# Fitting a nanobody to a peptidase surface

How can a binder cover greasy side chains while also satisfying the charges and backbone groups around them? That is the problem posed by this peptidase S24 and S26 domain protein from Methylophilaceae, whose site combines hydrophobic strands with loops bearing lysine, arginine and glutamate.

Target sequence: MNTFHQPAHPKILEVPTLNPLALPRPIYSGKVRAGQSRFPSPAQDYEQAELDLNKRLVRNPPATFFFTVSGDSMIGAGIFEGSTLVVDRSIKAKSTSIVVAMVEGELMVKRLYKRGAVVKLLSDNPAYAPITLTEGQELIIWGVVTYVINAAA

Starting nanobody: QVQLQESGGGLVQAGGSLRLSCAASRSLFFFSSTNWYRQPPGMQRELVATIRFDGSTNYADSVKGRFTISRDRARNTVYLQMNSLKPEDTGVYYCNARNDMLDDDSKYQYWGQGTQVTVSS

The predicted pose of the binder on its target:
């Protein structure tokens, strides 16, 4: 069987739960360095801060949506098969935004290129050609990707 | 291609009611907002009502309390319920769907052909 690249596209739409349980957990104030740097004392740095992921990731709950991604056209942006996208429909897309978009009825995850009247949808994967929109083609930019969640294991 | 089809217009006596419908060829889920505009005779087209993707609504002052915008996601249709109609509500009513995710969003909107509403004294 030949291995084929598949364009990244959203699969499963989910929304934030209504009135989620607050789950603040410690976040360390010191930075973890790659390499051989010494790590500061954890007791002094880390016990002073908390993070609730829902508050960080879901800034505007009525406008926030989650998608599971299928395909590999955005691997250069850290978006892989099975990644979860956090998508915000209250944010205007700018050139370089990663967006969920519909082009001629097909839903996809792409990087927006916009300069003046020129609009292209780019893949962060060199195996895929840009999509250059021609006059009269339908484009619906559905939302802006603000976070990507990947399972490390 | 996105297509919007209005229906439900007609002639009605002052104080009466009409319900306009706008059927869309694409899921209304994909648009930032769906809107009703009207163009009175000899005047510019004006925004009447908006329903946004999150269900929030907004109305022109001249119609607040009399008009209600709503949608049926299963039928992919947006409605305008018009009550206590006045002769000044006469005009062509247009359905409009917008995607305003870009800074220059005038190119990313779609219009229906319009439906005539005439309110007689």
């Amino acid at each position: 069987m030949n291995t084929f690249h598949q364009p990244a596209h959203p699969k499963i739409l989910e929304v934030p739960t209504l009135n989620p349980l607050a789950l603040p957990r410690p976040i360390y104030s010191g930075k973890v360095r790659a390499g051989q740097s010494r790590f500061p004392s954890p007791a002094q740095d880390y016990e002073q801060a908390e993070l609730d992921l829902n508050k960080r990731l879901v800034r505007n709950p009525p406008a926030t949506f989650f998608f599971t991604v299928s395909g590999d056209s955005m691997i250069g942006a850290g978006i892989f098969e099975g990644s979860t996208l956090v998508v915000d429909r209250s944010i205007k897309a700018k050139s370089t935004s990663i967006v969920v978009a519909m082009v001629e009825g097909e839903l996809m995850v792409k990087r927006l290129y916009k300069r003046g009247a020129v609009v292209k949808l780019l893949s962060d994967n060199p195996a895929y050609a840009p999509i250059t929109l021609t006059e009269g083609q339908e484009l619906i930019i559905w939302g802006v990707v603000t976070y990507v969640i990947n399972a490390a294991a | 291609q996105v297509q919007l089809q209005e229906s439900g217009g007609g002639l009605v006596q002052a104080g009466g009611s009409l319900r306009l419908s706008c059927a869309a060829s694409r899921s209304l889920f994909f648009f930032s907002s769906t809107n009703w505009y009207r163009q009175p005779p000899g005047m510019q087209r004006e925004l009447v009502a908006t329903i946004r993707f999150d269900g929030s609504t907004n109305y022109a002052d001249s119609v607040k309390g009399r008009f209600t915008i709503s949608r049926d996601r299963a039928r992919n249709t947006v409605y305008l319920q018009m009550n206590s109609l006045k002769p000044e509500d006469t005009g062509v009513y247009y359905c409009n769907a917008r995607n305003d995710m870009l800074d220059d969003d005038s190119k990313y909107q779609y219009w229906g052909q319009g439906t005539q509403v005439t309110v007689s004294s």

All structures and outcomes here are model predictions, untested by experiment. Numbering runs sequentially along each chain, without an antibody scheme. Target residues are marked as such, and all others belong to the nanobody. Each step is compared with the baseline, the best design so far.

## The three loops against the strands

Q: In step 1, the replacement is N99→D. In CDR3, N99 lies against target I140 and hydrogen-bonds to the backbone of target I141. What does a charge do here?

A: The modelled interaction gets much weaker, and the baseline stands. No reliable pose emerges. Burying a carboxylate may be costly in this setting, but the contacts cannot confirm that.

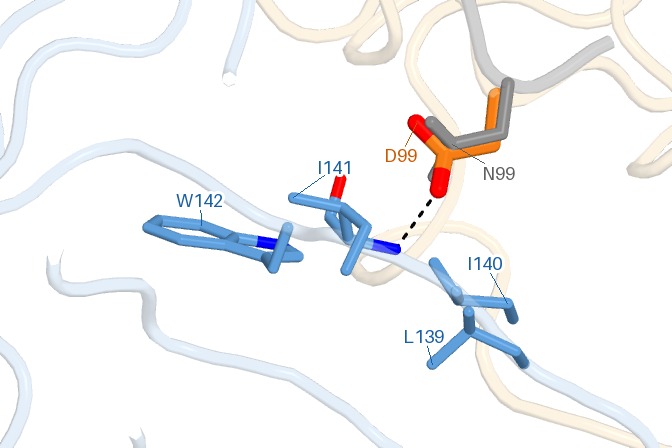
N99→D near target I140 and I141, with the old side chain gray, the new one orange and target residues blue. Throughout, dashed lines are the polar contacts of just the one model drawn; the text follows the consensus of the predictions, so the two can differ.

Q: Step 2 makes D54→G in CDR2, where the aspartate only grazes target P62. Does it matter?

A: The replacement is expected to hurt and is dropped. The model cannot place the binder with confidence. So faint a contact hardly explains this, though glycine may loosen the loop.

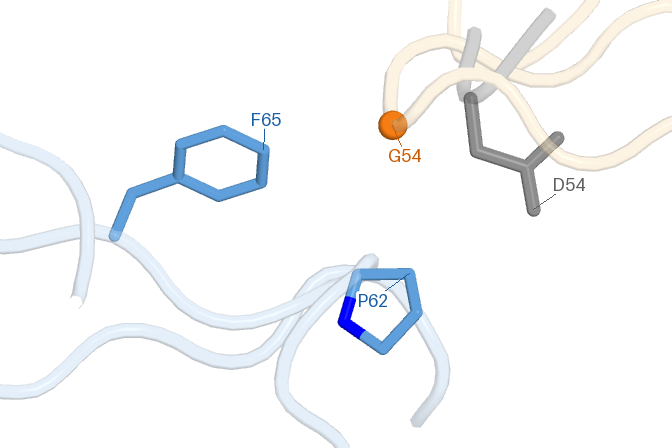
D54→G beside target P62 and F65.

Q: Y108 in CDR3 rests on target L139. What happens when step 3 removes its hydroxyl with Y108→F?

A: Predicted binding is about the same, so tyrosine stays. F108 still covers target L139, while F53 gains target F65 and Y110 bonds to the target L139 backbone. The hydroxyl appears dispensable.

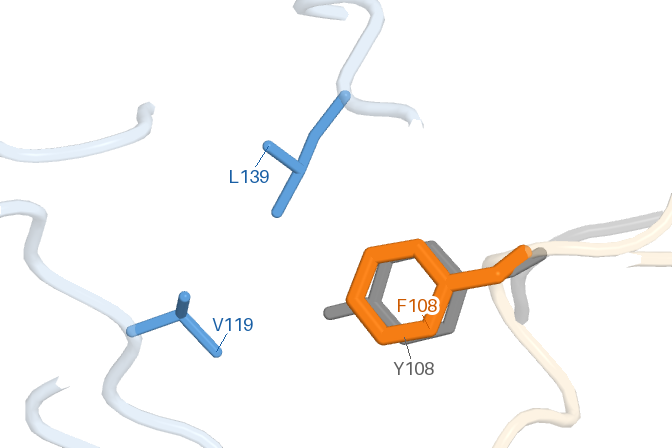
Y108→F with target V119 and L139.

Q: Step 4 tries F31→E in CDR1. F31 packs against target I140, and its backbone hydrogen-bonds to target R89. How does glutamate compare?

A: This variant is predicted to bind far more weakly and is discarded. Its pose is uncertain. Even with an arginine nearby, an acid is probably a poor cover for isoleucine.

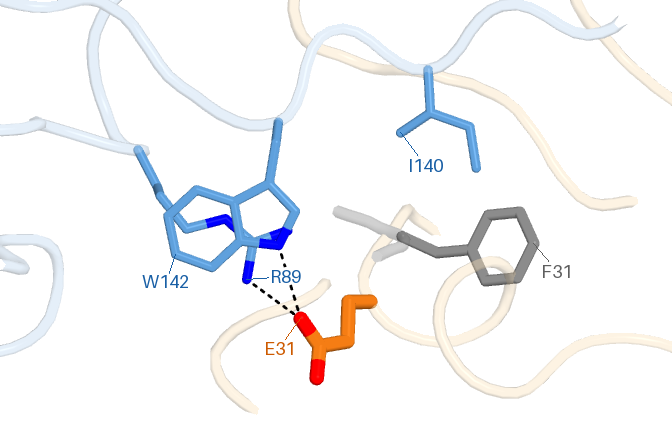
F31→E among target R89, I140 and W142.

Q: Step 5 pairs F29→L with F30→I. F29 touches target L13, F65 and W142, with backbone bonds to target R89 and W142. F30 touches target M102, L107, I140 and W142. What do aliphatic side chains do?

A: The modelled interaction is essentially unchanged, and neither is adopted. L29 keeps only the bond to target R89, and I30 only target M102 and I140. Some of the rings' packing therefore seems to add little net benefit.

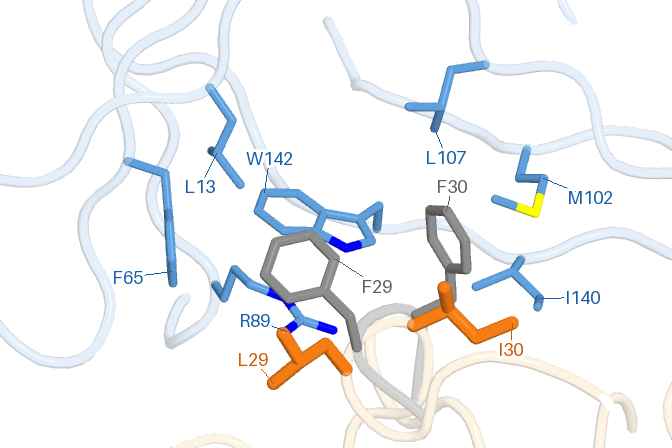
F29→L and F30→I facing target F65, M102, I140 and W142.

Q: F53 in CDR2 sits against target A63 and R89. What follows from F53→H in step 6?

A: Weaker binding is predicted, so phenylalanine remains. The complex has no dependable pose. A smaller, more polar ring may be less suited to alanine and the hydrocarbon stem of arginine.

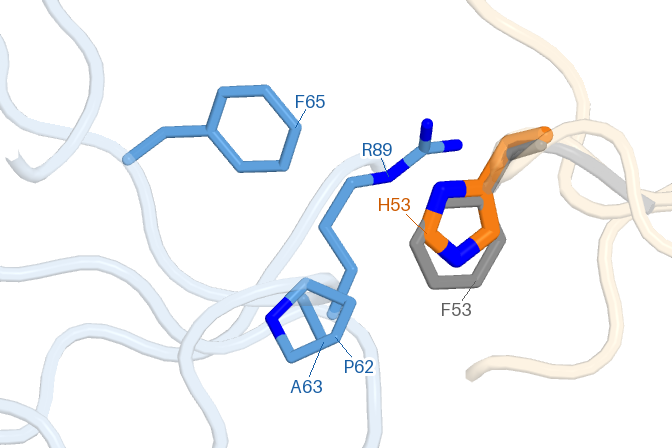
F53→H near target A63, F65 and R89.

Q: Step 7 combines F30→N with N99→D. F30 covers target M102, L107, I140 and W142, while N99 meets target I140 and the I141 backbone. How does the pair fare?

A: The modelled interaction gets stronger, and both enter the baseline. N30 packs against target M102 and W142, hydrogen-bonds to that tryptophan and makes a backbone bond to target R89. D99 keeps the old contacts and adds packing on target I141. F29 loses target L13 and its backbone bond to target W142.

Since N99→D alone was expected to hurt badly, its effect evidently depends on position 30. Perhaps the smaller, polar neighbour lets the loops settle differently. F30→N is never tried alone, so neither replacement gets sole credit.

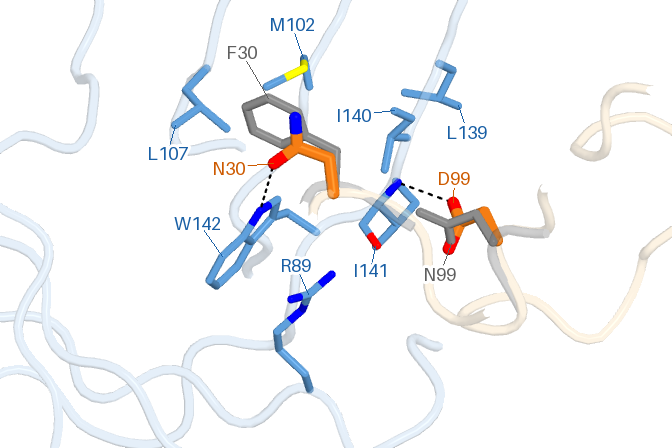
F30→N and N99→D around target R89, M102, I140, I141 and W142.

## CDR3 and its neighbours

Q: K107 hydrogen-bonds to the backbone of target A117. What does K107→V do in step 8?

A: It is expected to help and is carried forward. V107 makes no lasting target contact, but D100 gains a salt bridge to target K92, D103 packs against target A93, and S106 bonds to target K114. Removing a positive charge may ease the approach to these lysines, or valine may reshape the loop.

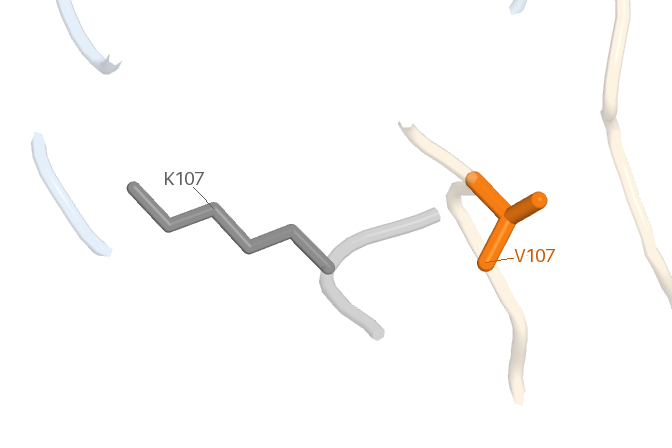
K107→V, with the old binder superposed on the new pose and no target residue near enough to draw.

Q: Step 9 makes D99→A and Y108→I. D99 touches target I140 and I141 and bonds to the latter's backbone, while Y108 rests on target L139. What is the effect?

A: The design is predicted to bind more weakly and is set aside. A99 retains only target I140, and I108 shifts to target E138. Y110 gains a bond to that glutamate, but V2 loses hold of it and R26 leaves target G105. The missing hydrogen bond at 99 is a plausible cause, though either replacement could contribute.

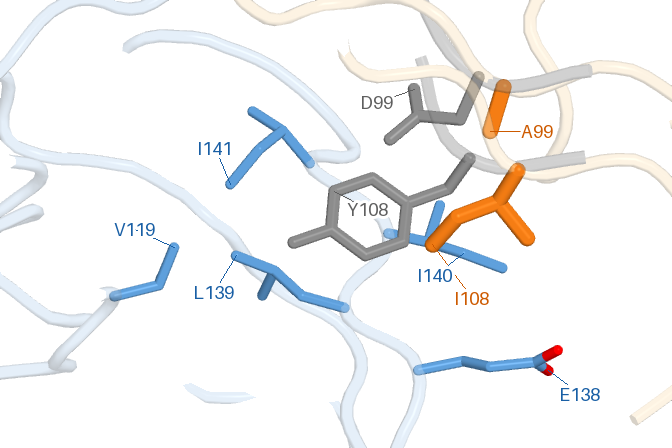
D99→A and Y108→I along target E138, L139, I140 and I141.

Q: Step 10 brings N30→F, M101→I and V107→K. N30 engages target R89, M102 and W142. M101 packs against target R89 and I141 and pairs backbones with target A93, while V107 has no steady partner. What results?

A: The modelled interaction becomes much weaker, and the baseline holds. No trustworthy pose is found. This restores the F30, D99 and K107 combination of step 1, which may be enough to explain it, so the isoleucine cannot be judged here.

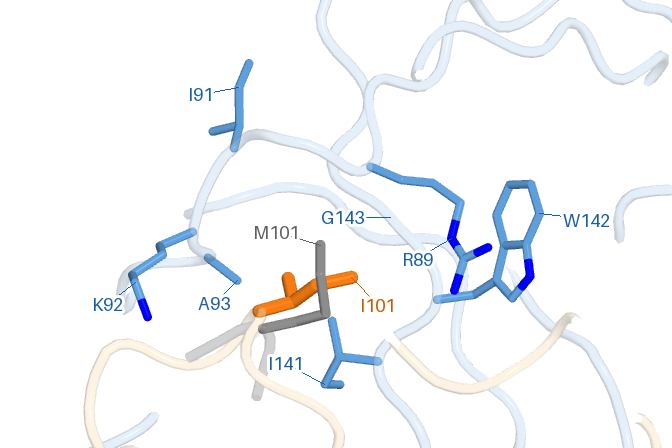
M101→I amid target R89, K92, A93 and I141.

Q: Step 11 shortens two neighbours with D100→A and M101→S. D100 holds target K92 by a salt bridge and a backbone bond, and M101 meets target R89, A93 and I141. How does the loop respond?

A: Together they are expected to hurt, and neither is kept. Both new residues touch target I141, and A100 pairs backbones with target A93 and I141. Y108 gains target V119, but D103 loses its bond to target A93, R26 loses target G105 and F29 loses target W142. The rearrangement apparently cannot repay the missing salt bridge and methionine packing.

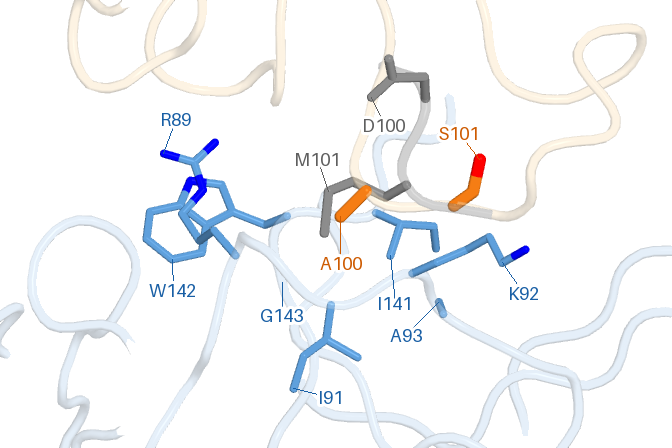
D100→A and M101→S beside target R89, K92, A93 and I141.

## CDR2 and the far end of CDR3

Q: Step 12 introduces F53→W, D103→Q and S106→Y. F53 now touches target A63, F65 and R89. D103 lies against target A93 and K94, pairing backbones with the alanine, and S106 bonds to target K114. What do larger residues bring?

A: Far weaker binding is predicted, and all are rejected. W53 keeps the same partners. Q103 keeps the backbone bond and target K94 but stops packing on target A93, Y106 merely brushes target K114, and D100 loses its salt bridge. The contacts point toward CDR3, without clearing the tryptophan.

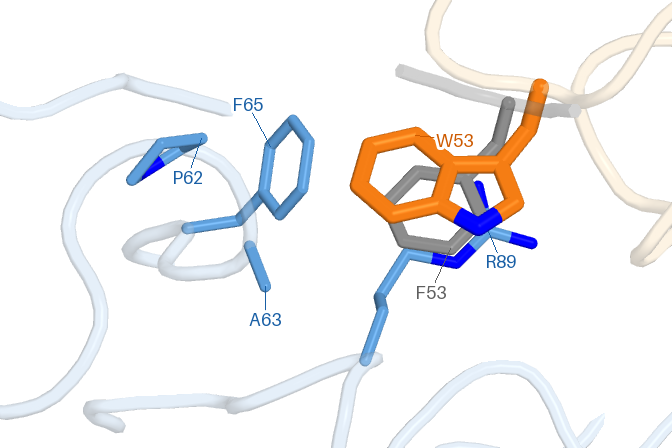
F53→W against target A63, F65 and R89.

Q: In step 13, F53→L alters only the residue facing target A63, F65 and R89. How does leucine compare?

A: It is expected to hurt greatly, so F53 stays. The binder's placement becomes uncertain. Taken with histidine, this suggests that the patch prefers a side chain that is both flat and nonpolar.

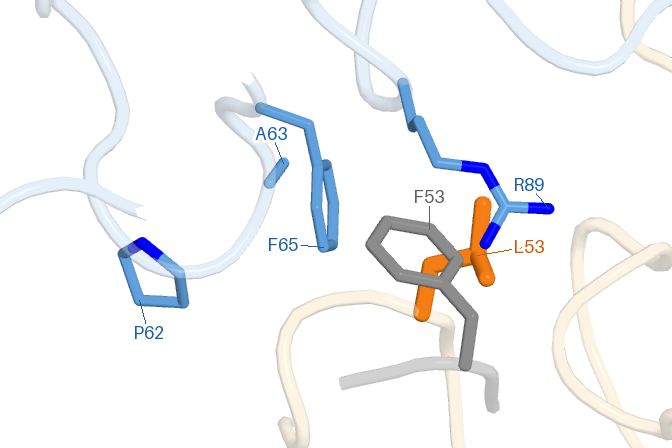
F53→L beside target A63, F65 and R89.

Q: Step 14 couples D100→A with L102→T. D100 grips target K92, and L102 packs against target K114 and I141. What happens?

A: The modelled interaction weakens sharply, and the pair is dropped. There is no convincing pose. Losing a salt bridge and hydrophobic cover together may unseat the loop, though their shares cannot be separated.

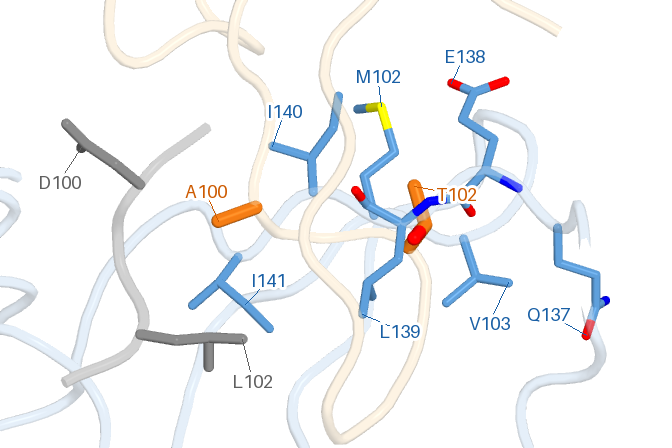
D100→A and L102→T, superposed on the baseline pose, with target E138, L139, I140 and I141.

## Around target W142 and E138

Q: N30 touches target M102 and W142, bonds to the tryptophan, and binds target R89 through its backbone. What does N30→G do in step 15?

A: Binding is predicted to be weaker, and asparagine is retained. G30 keeps only the backbone bond, and D99 stops packing on target I141. The side chain probably supports both its own contacts and the seating of CDR3.

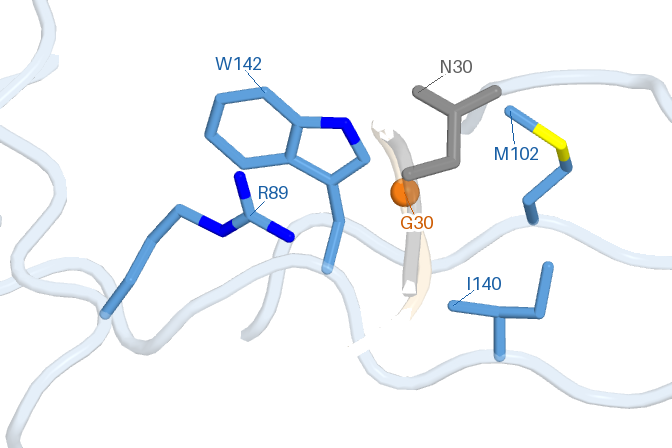
N30→G near target R89, M102 and W142.

Q: Step 16 applies N30→H, D100→Y and Y110→R. N30 meets target R89, M102 and W142, D100 pairs with target K92, and Y110 skims target E138 and L139. How does this set fare?

A: It is expected to hurt, leaving the baseline in place. H30 reproduces asparagine's contacts, but Y100 scarcely reaches target K92 and R110 finds no stable partner. Y108 takes up target E138 as V2 and R26 stop packing there, and R26 also leaves target G105. The lost salt bridge at 100 is one likely contributor.

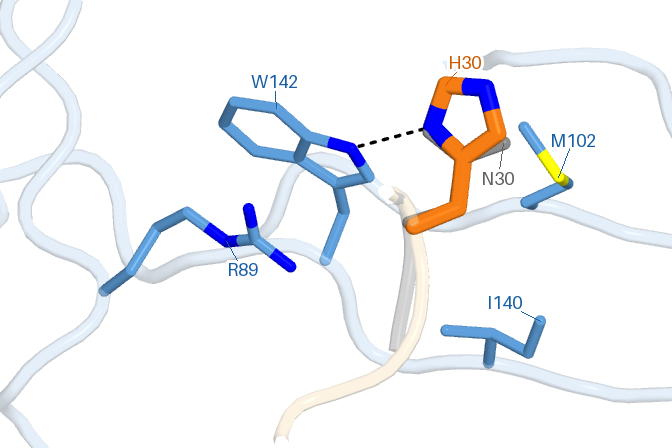
N30→H with target R89, M102 and W142.

Q: Step 17 tests M101→I alone. The methionine packs against target R89 and I141 and pairs backbones with target A93. What difference does branching make?

A: The modelled interaction gets far weaker, so methionine stays. I101 keeps the backbone bond and touches target K92, A93 and I141, but misses target R89. D100 loses its salt bridge, D103 its packing on target A93, and V2 its bond to target E138. Branching near the backbone likely disturbs a fit that flexible methionine allows.

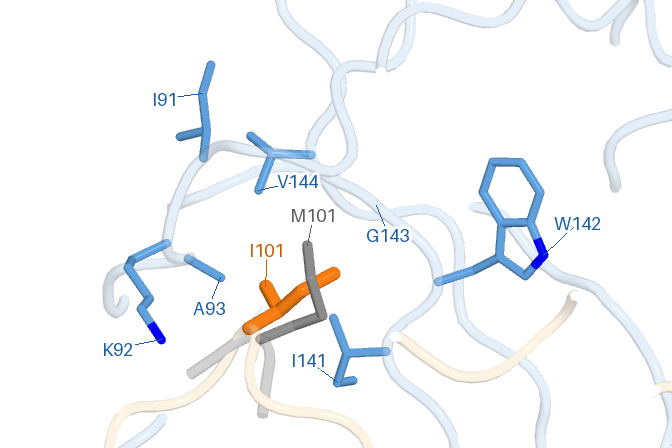
M101→I among target K92, A93, I141 and W142.

Q: Step 18 makes R26→Y, S106→T and Y110→F. In CDR1, R26 touches target G105 and forms a salt bridge with target E138. S106 bonds to target K114, and Y110 skims target E138 and L139. What is the outcome?

A: The design is predicted to bind more tightly, and all three are adopted. Y26 gives up the salt bridge and lies against target M102 and G105. T106 keeps the bond to target K114 and adds packing, while F110 and Q1 settle against target E138. Better nonpolar contact may outweigh an exposed ion pair, but no single replacement can be credited.

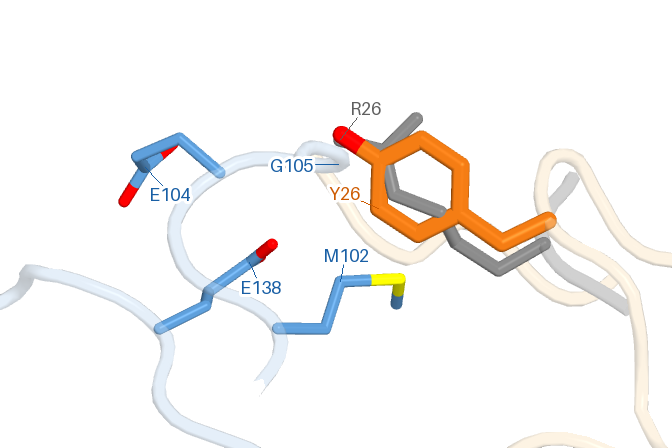
R26→Y near target M102, G105 and E138.

## The whole interface

The best design comes from step 18 and carries R26→Y, F30→N, N99→D, S106→T, K107→V and Y110→F. It is predicted to bind far more tightly than the starting nanobody, with a confidently modelled interface.

Final nanobody: QVQLQESGGGLVQAGGSLRLSCAASYSLFNFSSTNWYRQPPGMQRELVATIRFDGSTNYADSVKGRFTISRDRARNTVYLQMNSLKPEDTGVYYCNARDDMLDDDTVYQFWGQGTQVTVSS

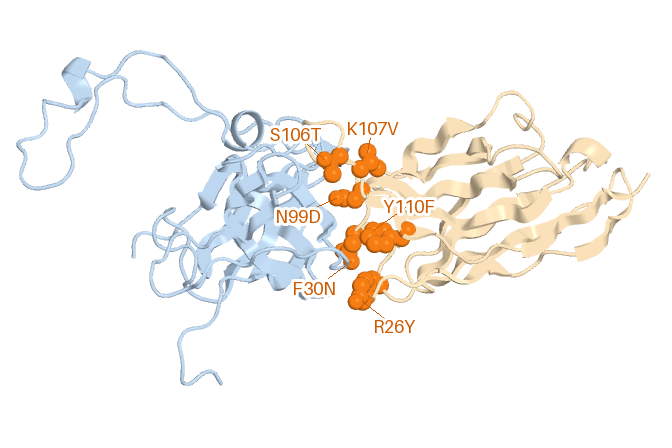
The final complex, with the target pale blue, the binder pale orange and side chains that differ from the start as orange spheres.

What does this target want? Over its strand from I140 to W142, the predictions favor hydrophobic cover combined with well-placed hydrogen bonds. That means a nonpolar residue such as F31, a flexible, unbranched M101, and N30 together with D99. Against target A63, F65 and R89 they favor the flat, nonpolar ring of F53.

Near the target's lysines they favor an uncharged residue at 107 and, less directly, acids and small hydrogen-bonding side chains: D100 meets target K92, while D104 and T106 meet target K114 alongside the packing of L102. At the rim, Y26 and F110 are favored as a group with T106, and position 108 tolerates phenylalanine as well as tyrosine.

The predictions argue against glutamate at 31, glycine at 30 or 54, histidine or leucine at 53, isoleucine at 101, and D99 while F30 remains. Every variant that gives up the salt bridge from D100 to target K92 is also predicted to bind more weakly, although none isolates that loss.